Student: This target has a greasy helical stretch, loops that mix hydrophobic and charged residues, and strands bearing lysine and arginine. How does one small binder suit such different surfaces?

The target is a TonB family C-terminal domain from Prevotella: MKKSTLTFLFLMSVFASIQAQTAGMPADTTKIYRVIDKMPQYPGGQGALRAFLVSNLHYPVIAEKSGVQGRVVMKFTVGKDGSIRNLSAADCKITDYDKKVFNRLTAGEQERLRKACAKGFAKEAVRVVRAMPKWEPAEMDGEKVDVAFSLPVSFRLK

The starting design is an 84-residue minibinder: MDEFEDELEGVLDAQFDNQYNALGSDNPRARRIVKRAYREFREDVEEEFKDLKDEYDEDELKDLFDELLDEFYEDMKRELRRRR

Computed backbone of the complex, before any changes:
């Protein structure tokens, strides 16, 4: 399937869904929408963010030895001063593992290993996000505002 | 491929959260409608994923999804503003 066909199908599906769902929306009164004009951004944009993560993310030893890969979604507030606040790790998911290592473990040992790896991933993701420079804050109507942000951090073995 | 699918799920979840937070509506019915629209968009992406993975590498897929999510956000903003 060609890229343009895939893009068209997604746009059509999304547009139809938006129209169907918004038909019953109540009329605006005084505070219906606070539409963010600029999203918060790592300084230098997505490319700089990816480069920072590649350069600074350390693989937890227990996960590396077990062939375990995963993903952590970091949640935080980007303040209008660019600071990162209220940092937490959420939705840590194991996405792959070495089946030879896991097949030799009991079910209880597998669960303990998964939990230990998830903890290791979360701890490292917290460290890396705390090491970031100040972000470019979100803007609404020309004003800098606080906004909640979610950042996925992936751990993959190559 | 399952590991890439799981990684993509997390990227889509984070992007949906970010754009949902950016819309900032205090009206609970509007929030439910927006959340449902994002859920349906996510389901459409997942349904098409098997075809996408045959046509694109991982970097291309991430760029495509970023572009589609940006278009979705702009369309949602336009629709919500139109309903004032």
């Amino acid at each position: 399937m060609k890229k343009s066909t895939l893009t068209f199908l997604f746009l059509m599906s999304v547009f139809a869904s938006i129209q169907a769902q918004t038909a019953g929306m109540p009329a605006d009164t005084t505070k219906i929408y606070r539409v963010i004009d600029k999203m918060p951004q790592y300084p230098g944009g997505q490319g700089a963010l990816r480069a920072f993560l590649v350069s600074n993310l350390h693989y937890p030893v227990i996960a590396e030895k077990s062939g375990v890969q995963g993903r952590v979604v970091m949640k935080f507030t980007v303040g209008k001063d660019g600071s990162i606040r209220n940092l937490s790790a959420a939705d840590c998911k194991i996405t792959d593992y070495d089946k030879k290592v896991f097949n030799r473990l009991t079910a209880g040992e597998q669960e303990r290993l998964r939990k230990a790896c998830a903890k290791g991933f979360a701890k490292e993701a917290v460290r890396v996000v705390r090491a970031m420079p100040k972000w470019e804050p979100a803007e609404m109507d020309g004003e800098k505002v606080d906004v909640a942000f979610s950042l996925p951090v992936s751990f993959r073995l190559k | 491929m399952d590991e890439f699918e799981d990684e993509l799920e997390g990227v889509l979840d984070a992007q949906f959260d970010n754009q949902y937070n950016a819309l900032g509506s205090d009206n609970p019915r509007a929030r439910r409608i927006v959340k449902r629209a994002y859920r349906e968009f996510r389901e459409d992406v997942e349904e098409e994923f098997k075809d996408l993975k045959d046509e694109y590498d991982e970097d291309e897929l991430k760029d495509l999804f970023d572009e589609l999510l940006d278009e979705f956000y702009e369309d949602m903003k336009r629709e919500l503003r139109r309903r004032r």

Tutor: It has to cover nonpolar groups without stranding polar ones away from water or a partner. Every structure and change in binding here is computed rather than measured. Substitutions are always in the binder, and each mutant is built on the running best and compared with it.

Student: What comes of isoleucine 33 to glutamine, lysine 77 to valine and leucine 80 to valine?

Tutor: A predicted loss, so the start remains the running best. Neither design has a reliable placement on the target, so contacts cannot explain the difference.

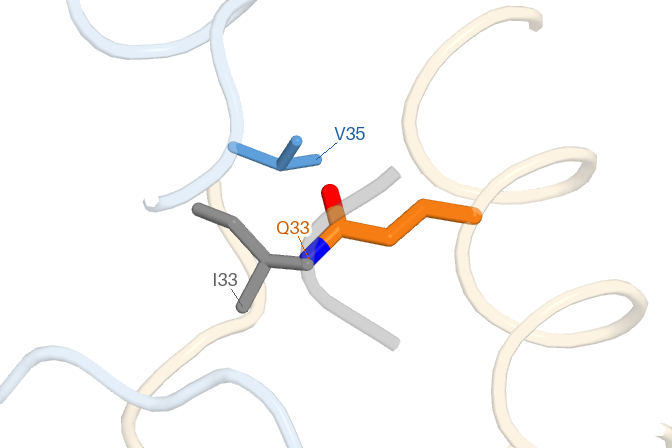
Isoleucine 33 to glutamine near target Val35, with the old binder laid onto the new pose, the old side chain gray, the new orange and the target blue. Each close-up shows one of several predicted models, with close polar atoms joined by dashes; some don't hold up in repeat predictions, and the text doesn't count them.

Student: And asparagine 18 to aspartate, aspartate 63 to lysine, leucine 68 to methionine and glutamate 71 to tyrosine?

Tutor: This mutant is also predicted to bind worse. Its position is again too uncertain to interpret, and nothing carries forward.

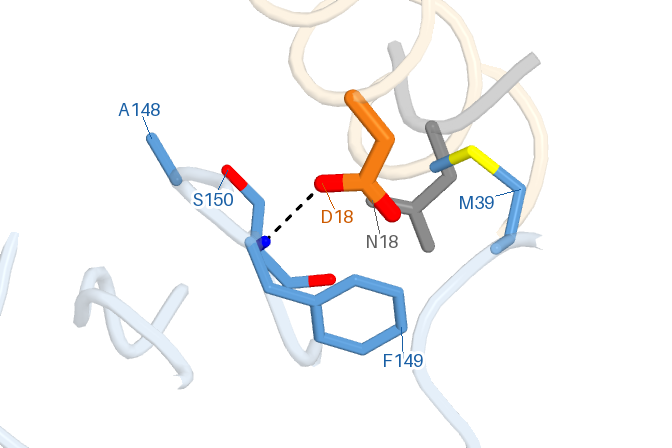
Asparagine 18 to aspartate, with target Met39, Ala148, Phe149 and Ser150.

Student: What about lysine 62 to phenylalanine, aspartate 75 to isoleucine and arginine 81 to proline?

Tutor: They bring a large predicted gain, and all carry forward in the new running best. A defined complex emerges, with the binder's third helix along the target. Binder Phe62 lies against target Arg50, and binder Ile75 against target Leu11 and Val14. Binder Pro81 meets the target loop at Ala27, Thr30 and Lys31, with a main-chain hydrogen bond to target Ile32. Isoleucine plausibly suits the greasy helix better than aspartate, which is costly to strip of water, but no substitution can be credited alone.

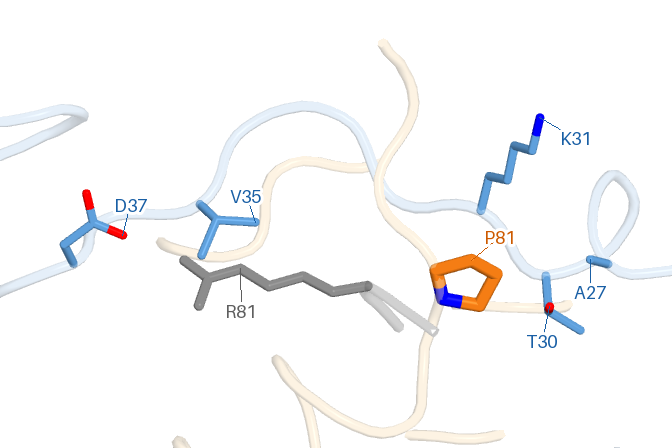
Arginine 81 to proline, with target Ala27, Thr30, Lys31, Val35 and Asp37.

Student: How do arginine 32 to tryptophan, aspartate 44 to glutamate and arginine 83 to leucine fare?

Tutor: The mutant is predicted to bind more weakly. Binder position 32 loses its faint touch on target Gln21, while Glu44 in the same helix stays against target Phe10 but lacks aspartate's hydrogen bond to target Ser13. Binder position 83 moves from target Ile32 and Tyr33 to Thr22 and Thr30. The new contacts apparently fail to repay the old.

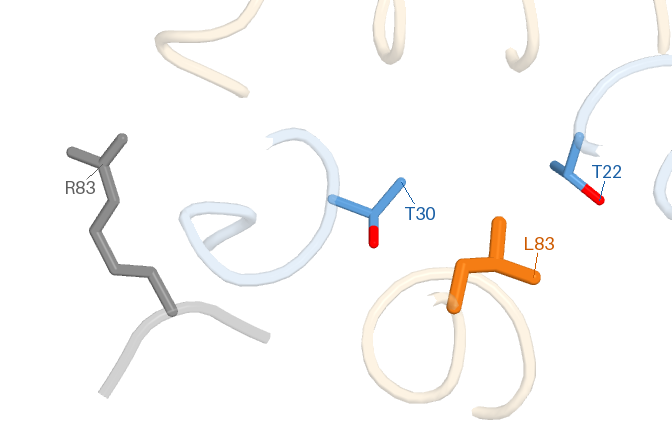
Arginine 83 to leucine near target Thr22 and Thr30, with the old binder laid onto the new pose.

Student: Glutamate 58 to glycine, leucine 64 to threonine and proline 81 to lysine?

Tutor: A large predicted loss. Binder Lys81 finds a salt bridge with target Asp37 but gives up proline's loop contacts, and binder Thr64 only grazes target Lys3, where leucine rested. Target Arg156 loses its salt bridges to binder positions 58 and 7. Glycine and threonine may also weaken the third helix.

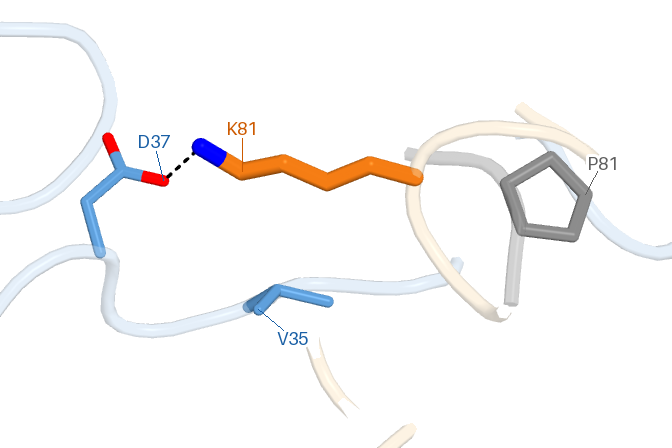
Proline 81 to lysine near target Val35 and Asp37, with the old binder laid onto the new pose.

Student: What of asparagine 18 to aspartate, leucine 23 to phenylalanine, glutamate 40 to arginine and leucine 68 to alanine?

Tutor: They are predicted to destabilize the complex greatly, leaving no dependable arrangement. In the running best, binder Asn18 hydrogen-bonds to the backbone of target Ser150, binder Glu40 bonds to target Ser17, and binder Leu68 covers target Thr7, Phe10 and Leu11. Aspartate lacks asparagine's side-chain donor, and alanine would cover much less of that patch; either could matter.

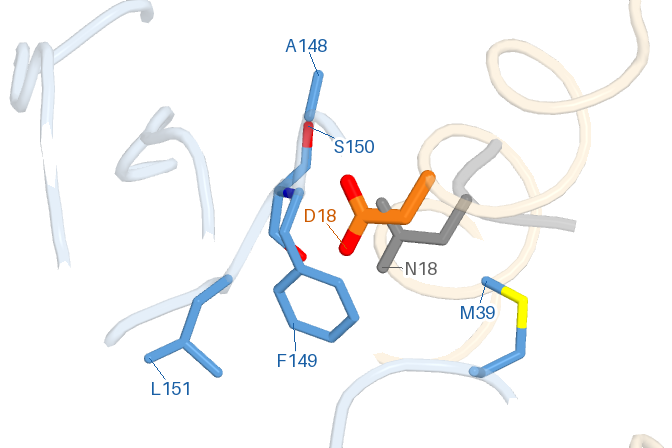
Asparagine 18 to aspartate near target Met39, Phe149 and Ser150, with the mutant laid onto the earlier design's pose.

Student: Suppose we take glutamate 7 to valine, glutamate 67 to aspartate, leucine 68 to tyrosine and arginine 82 to leucine.

Tutor: That is predicted to bind far worse, with no clear docking. Nonpolar replacements cannot keep the salt bridges from binder Glu7 to target Arg156 or from binder Arg82 to target Asp141. Tyrosine may also be too bulky for leucine's place.

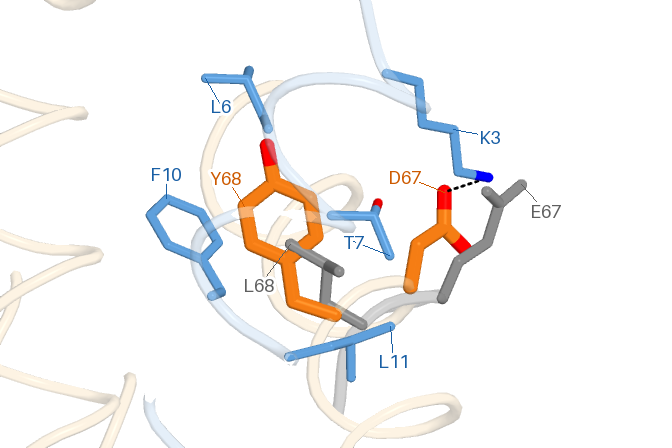
Leucine 68 to tyrosine and glutamate 67 to aspartate, with target Lys3, Thr7, Phe10 and Leu11.

Student: Phenylalanine 41 to leucine, tyrosine 56 to glutamate and leucine 80 to phenylalanine?

Tutor: The predicted loss is large, and the placement becomes uncertain. Beforehand, binder Phe41 rests on target Phe10 and Val14, binder Tyr56 hydrogen-bonds to the target backbone at Met1 and Lys3, and binder Leu80 touches target Ile32. Swapping hydrophobic shapes may spoil the fit, and glutamate cannot mimic tyrosine's hydroxyl.

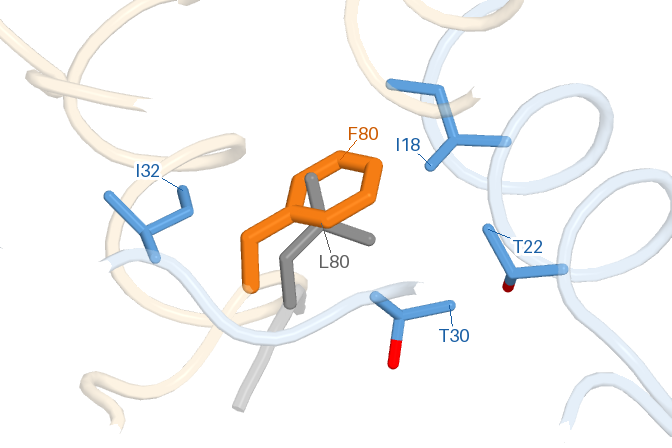
Leucine 80 to phenylalanine, with target Ile18, Thr22, Thr30 and Ile32.

Student: What follows from phenylalanine 41 to proline, aspartate 66 to asparagine, glutamate 71 to arginine and phenylalanine 72 to leucine?

Tutor: The mutant is predicted to bind much more weakly, without a settled position. Both rings that meet target Val14 disappear, as does the charge pairing binder Asp66 with target Arg50. Proline probably also distorts the binder's second helix.

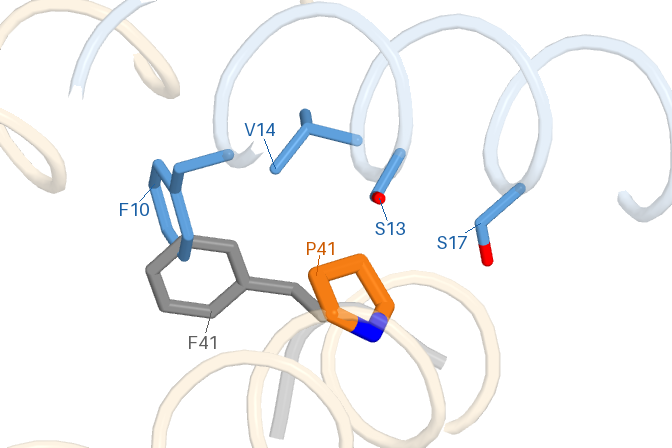
Phenylalanine 41 to proline, with target Phe10, Ser13, Val14 and Ser17.

Student: And arginine 36 to isoleucine, glutamate 55 to phenylalanine, phenylalanine 62 to aspartate and lysine 77 to isoleucine?

Tutor: A large predicted loss, with no trustworthy geometry. Binder Lys77 ordinarily lies along target Val35 and hydrogen-bonds to the backbone of target Asp37; isoleucine offers no polar tip. Binder Glu55 likewise forfeits its bond to target Met1. Aspartate near target Arg50 might look attractive, but it does not rescue this combination.

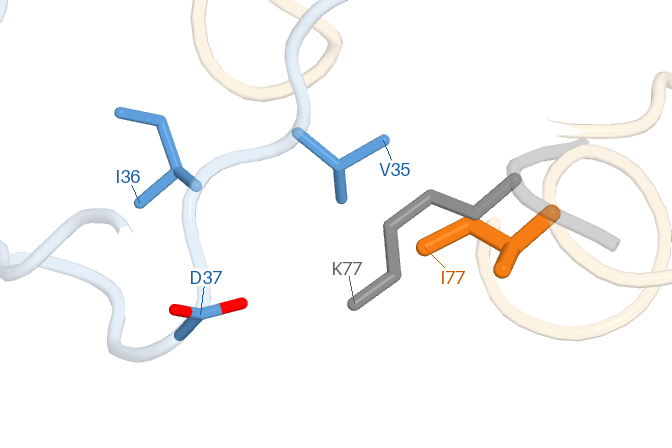
Lysine 77 to isoleucine, with target Val35, Ile36 and Asp37.

Student: How about asparagine 18 to glutamine, glycine 24 to phenylalanine and isoleucine 33 to threonine?

Tutor: These are predicted to destabilize the complex severely, and only the old contacts can be read. Glutamine may overshoot asparagine's bond to target Ser150, phenylalanine may crowd the binder loop beside target Tyr33 and Arg34, and threonine offers less nonpolar surface to target Ile18.

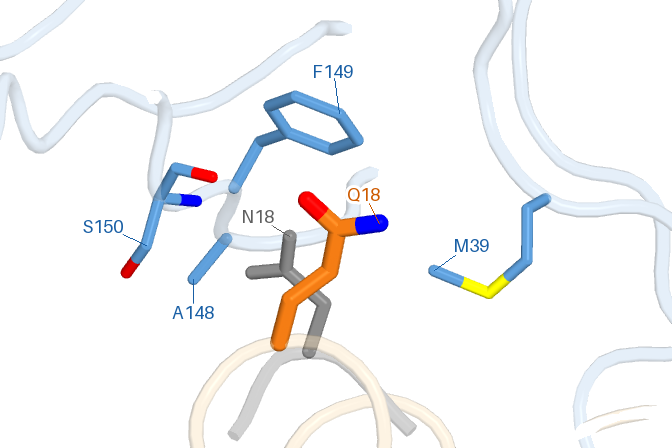
Asparagine 18 to glutamine, with target Met39, Ala148, Phe149 and Ser150.

Student: Glutamate 48 to methionine, phenylalanine 62 to tyrosine, leucine 68 to lysine and glutamate 79 to arginine?

Tutor: This mutant is predicted to bind far worse and cannot be placed reliably. Lysine would bring charge to the patch around target Phe10 and Leu11. Arginine reverses the charge of binder Glu79, which touches target Phe15 and bonds to target Gln19. Both are plausible costs.

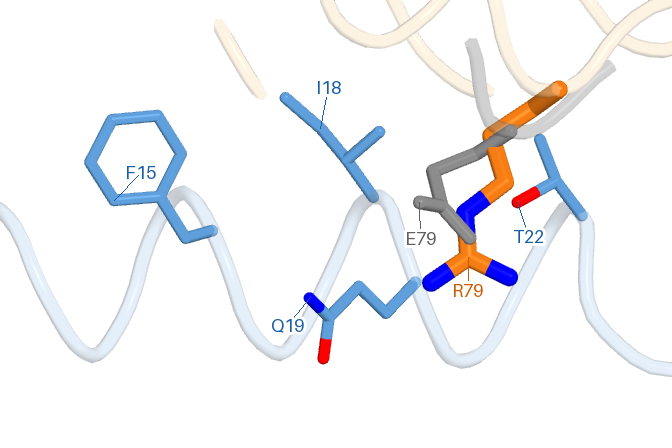
Glutamate 79 to arginine, with target Phe15, Ile18, Gln19 and Thr22.

Student: What happens with glutamate 3 to leucine, arginine 32 to tyrosine and glutamate 79 to aspartate?

Tutor: Another large predicted loss, with the docking undefined. Removing binder Glu3 should ease repulsion from target Asp96, but also disturbs its contact with target Arg156. Aspartate may be too short to reach target Gln19. The contacts do not settle the cause.

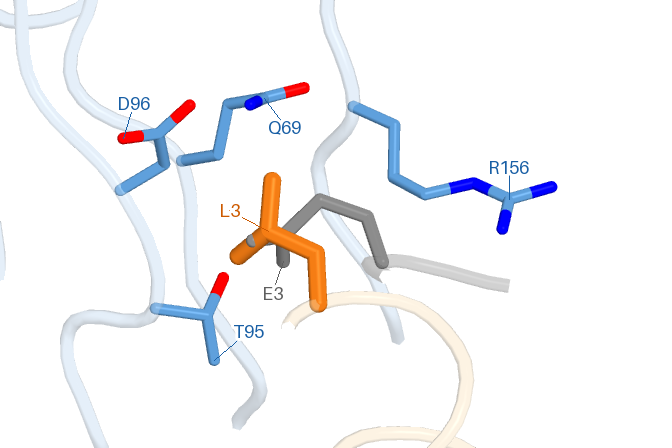
Glutamate 3 to leucine, with target Gln69, Thr95, Asp96 and Arg156.

Student: And aspartate 44 to glutamate, proline 81 to arginine, arginine 83 to leucine and arginine 84 to glutamine?

Tutor: This mutant is predicted to bind much more tightly and becomes the running best. The restored binder Arg81 trades proline's loop contacts for a salt bridge with target Asp37. Binder Leu83 settles against target Thr22 and Met25, with a main-chain bond to target Asp28. Binder Gln84, where arginine had no lasting contact, takes over target Ile32 and Tyr33 from position 83 and bonds to the latter's backbone. Binder Glu44 keeps aspartate's contacts with target Phe10 and Ser13.

The same substitutions at 44 and 83 accompany a predicted loss alongside binder Trp32, so context matters: the tail residues probably work together. Far away, binder Glu9 and Asp17 also gain salt bridges to target Lys93 and Lys75, respectively.

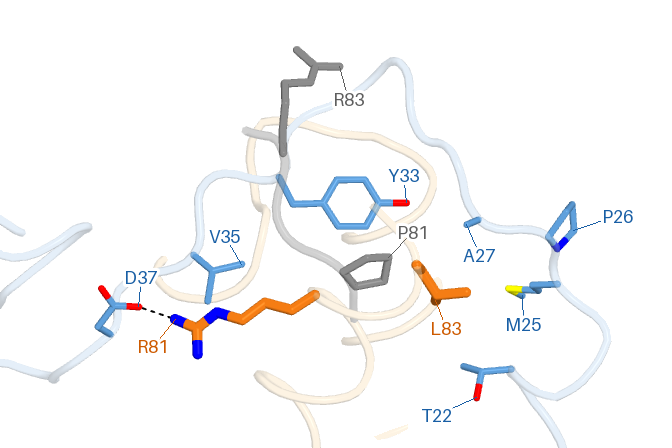
Arginine 83 to leucine and proline 81 to arginine near target Thr22, Met25, Tyr33 and Asp37, with the old binder laid onto the new pose.

Student: From there, what about serine 25 to glycine, glutamate 58 to phenylalanine and leucine 68 to arginine?

Tutor: A large predicted loss. Binder Gly25 gains a main-chain bond to target Arg34, and binder Arg68 bonds to target Leu6 and Thr7. However, leucine's contact with target Leu11 goes, as does the salt bridge from binder position 58 to target Arg156. The added hydrogen bonds seem poor compensation.

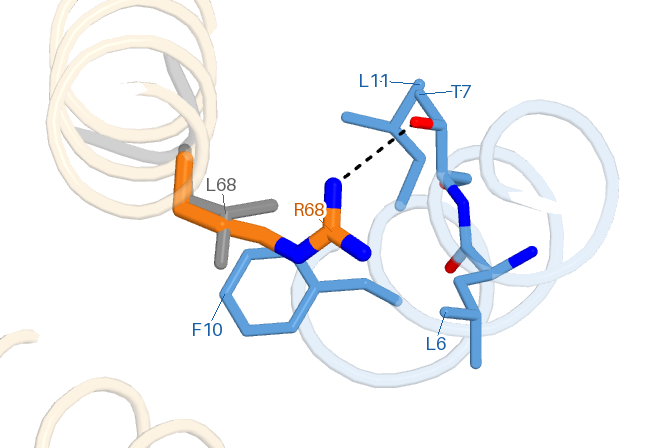
Leucine 68 to arginine, with target Leu6, Thr7, Phe10 and Leu11.

Student: Glutamate 3 to lysine, glutamate 79 to leucine and leucine 80 to valine?

Tutor: The mutant is predicted to bind much worse. Binder Lys3 turns repulsion from target Asp96 into a salt bridge, yet the bridges to target Lys93 and Lys75 vanish. Binder Leu79 keeps target Ile18 but loses the hydrogen bond to target Thr22, while binder Val80 leaves target Tyr33 and scarcely reaches Val35. These costs probably outweigh the local repair.

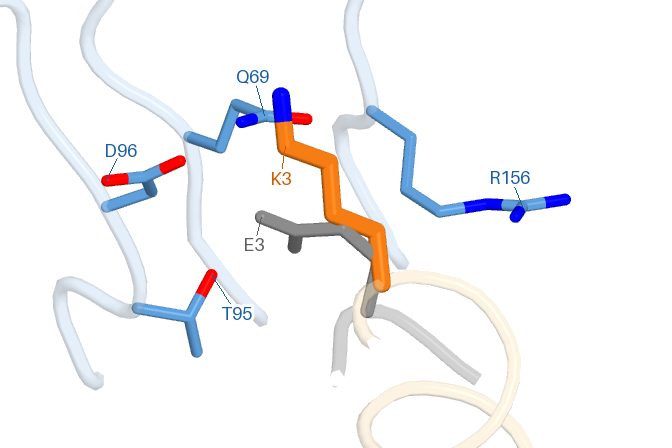
Glutamate 3 to lysine, with target Gln69, Thr95, Asp96 and Arg156.

Student: What do alanine 14 to leucine, alanine 22 to isoleucine and serine 25 to glutamine do?

Tutor: They are predicted to destabilize the complex greatly, and no convincing arrangement remains. Binder Ala14 sits against target Ser150 and Pro152. Binder Ala22 meets target Ile36 and Met39, close enough for a main-chain bond to the former. Larger side chains may push these surfaces apart.

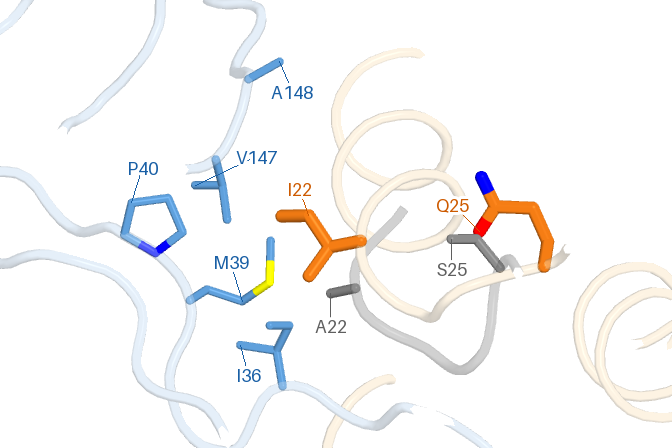
Alanine 22 to isoleucine and serine 25 to glutamine, with target Ile36, Met39, Pro40, Val147 and Ala148.

Student: And valine 11 to tyrosine, aspartate 17 to glutamine, serine 25 to tryptophan and tyrosine 73 to tryptophan?

Tutor: That mutant is predicted to bind far more weakly. Binder Tyr11 gains a hydrogen bond to target Gln46, but binder Gln17 loses the bridge to target Lys75. Neither tryptophan holds a contact, so binder position 73 surrenders target Met39 and its bond to the backbone of target Ile36. Tyrosine's shape and hydroxyl seem better suited there.

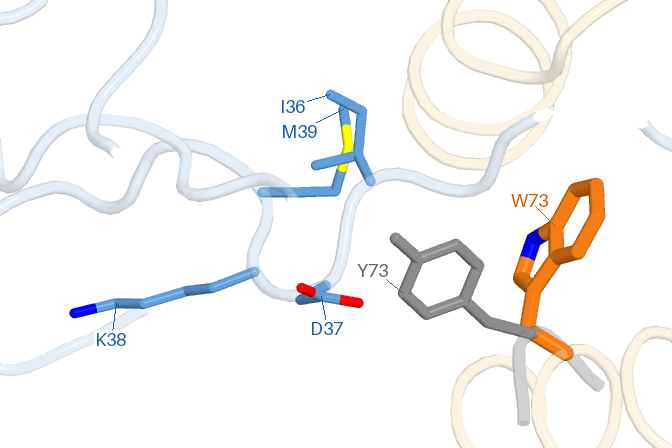
Tyrosine 73 to tryptophan, with target Ile36, Asp37, Lys38 and Met39.

Student: Which design comes out best overall?

Tutor: The one that differs from the start by aspartate 44 to glutamate, lysine 62 to phenylalanine, aspartate 75 to isoleucine, arginine 83 to leucine and arginine 84 to glutamine. It is predicted to bind far better than the start, with a confidently modelled interface.

Its sequence is: MDEFEDELEGVLDAQFDNQYNALGSDNPRARRIVKRAYREFREEVEEEFKDLKDEYDEDELFDLFDELLDEFYEIMKRELRRLQ

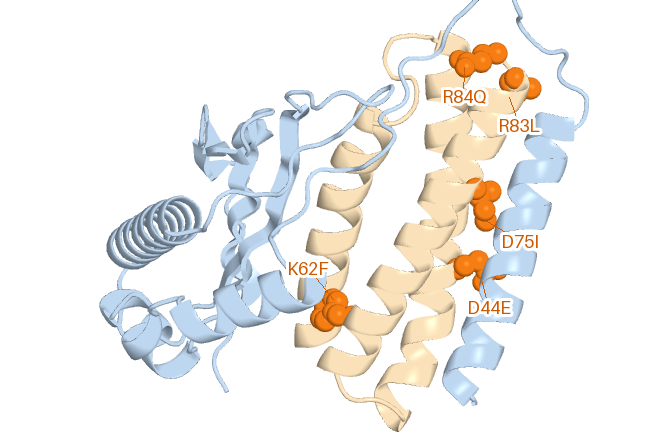
The whole final complex, with the target pale blue, the binder pale orange and side chains that differ from the start as orange spheres.

Student: So what does this target want from a binder?

Tutor: Since substitutions come in groups, preferences at single positions are inferences. Along the target helix, the predictions favor hydrophobic binder residues: Phe41 and Leu68 at target Phe10, Ile75 now at target Phe15, Phe72 at target Ile18, and Leu83 at target Thr22 and the adjoining Met25.

Along the target loop and strands, they favor small binder residues at 14, 22 and 24, leucine at 80, and hydrogen bonds to the target backbone from binder Asn18, Tyr73, Lys77 and Gln84. Matching charges surround these: binder acids at 7 and 58 for target Arg156, at 9 and 17 for target Lys93 and Lys75, and at 63 and 66, beside Phe62, for target Arg50. Binder Arg81 answers target Asp37.

The predictions disfavor combinations that put charge at binder position 68, bulk where the chains approach closely or proline within the second helix, and those that buy a new contact by giving up established ones.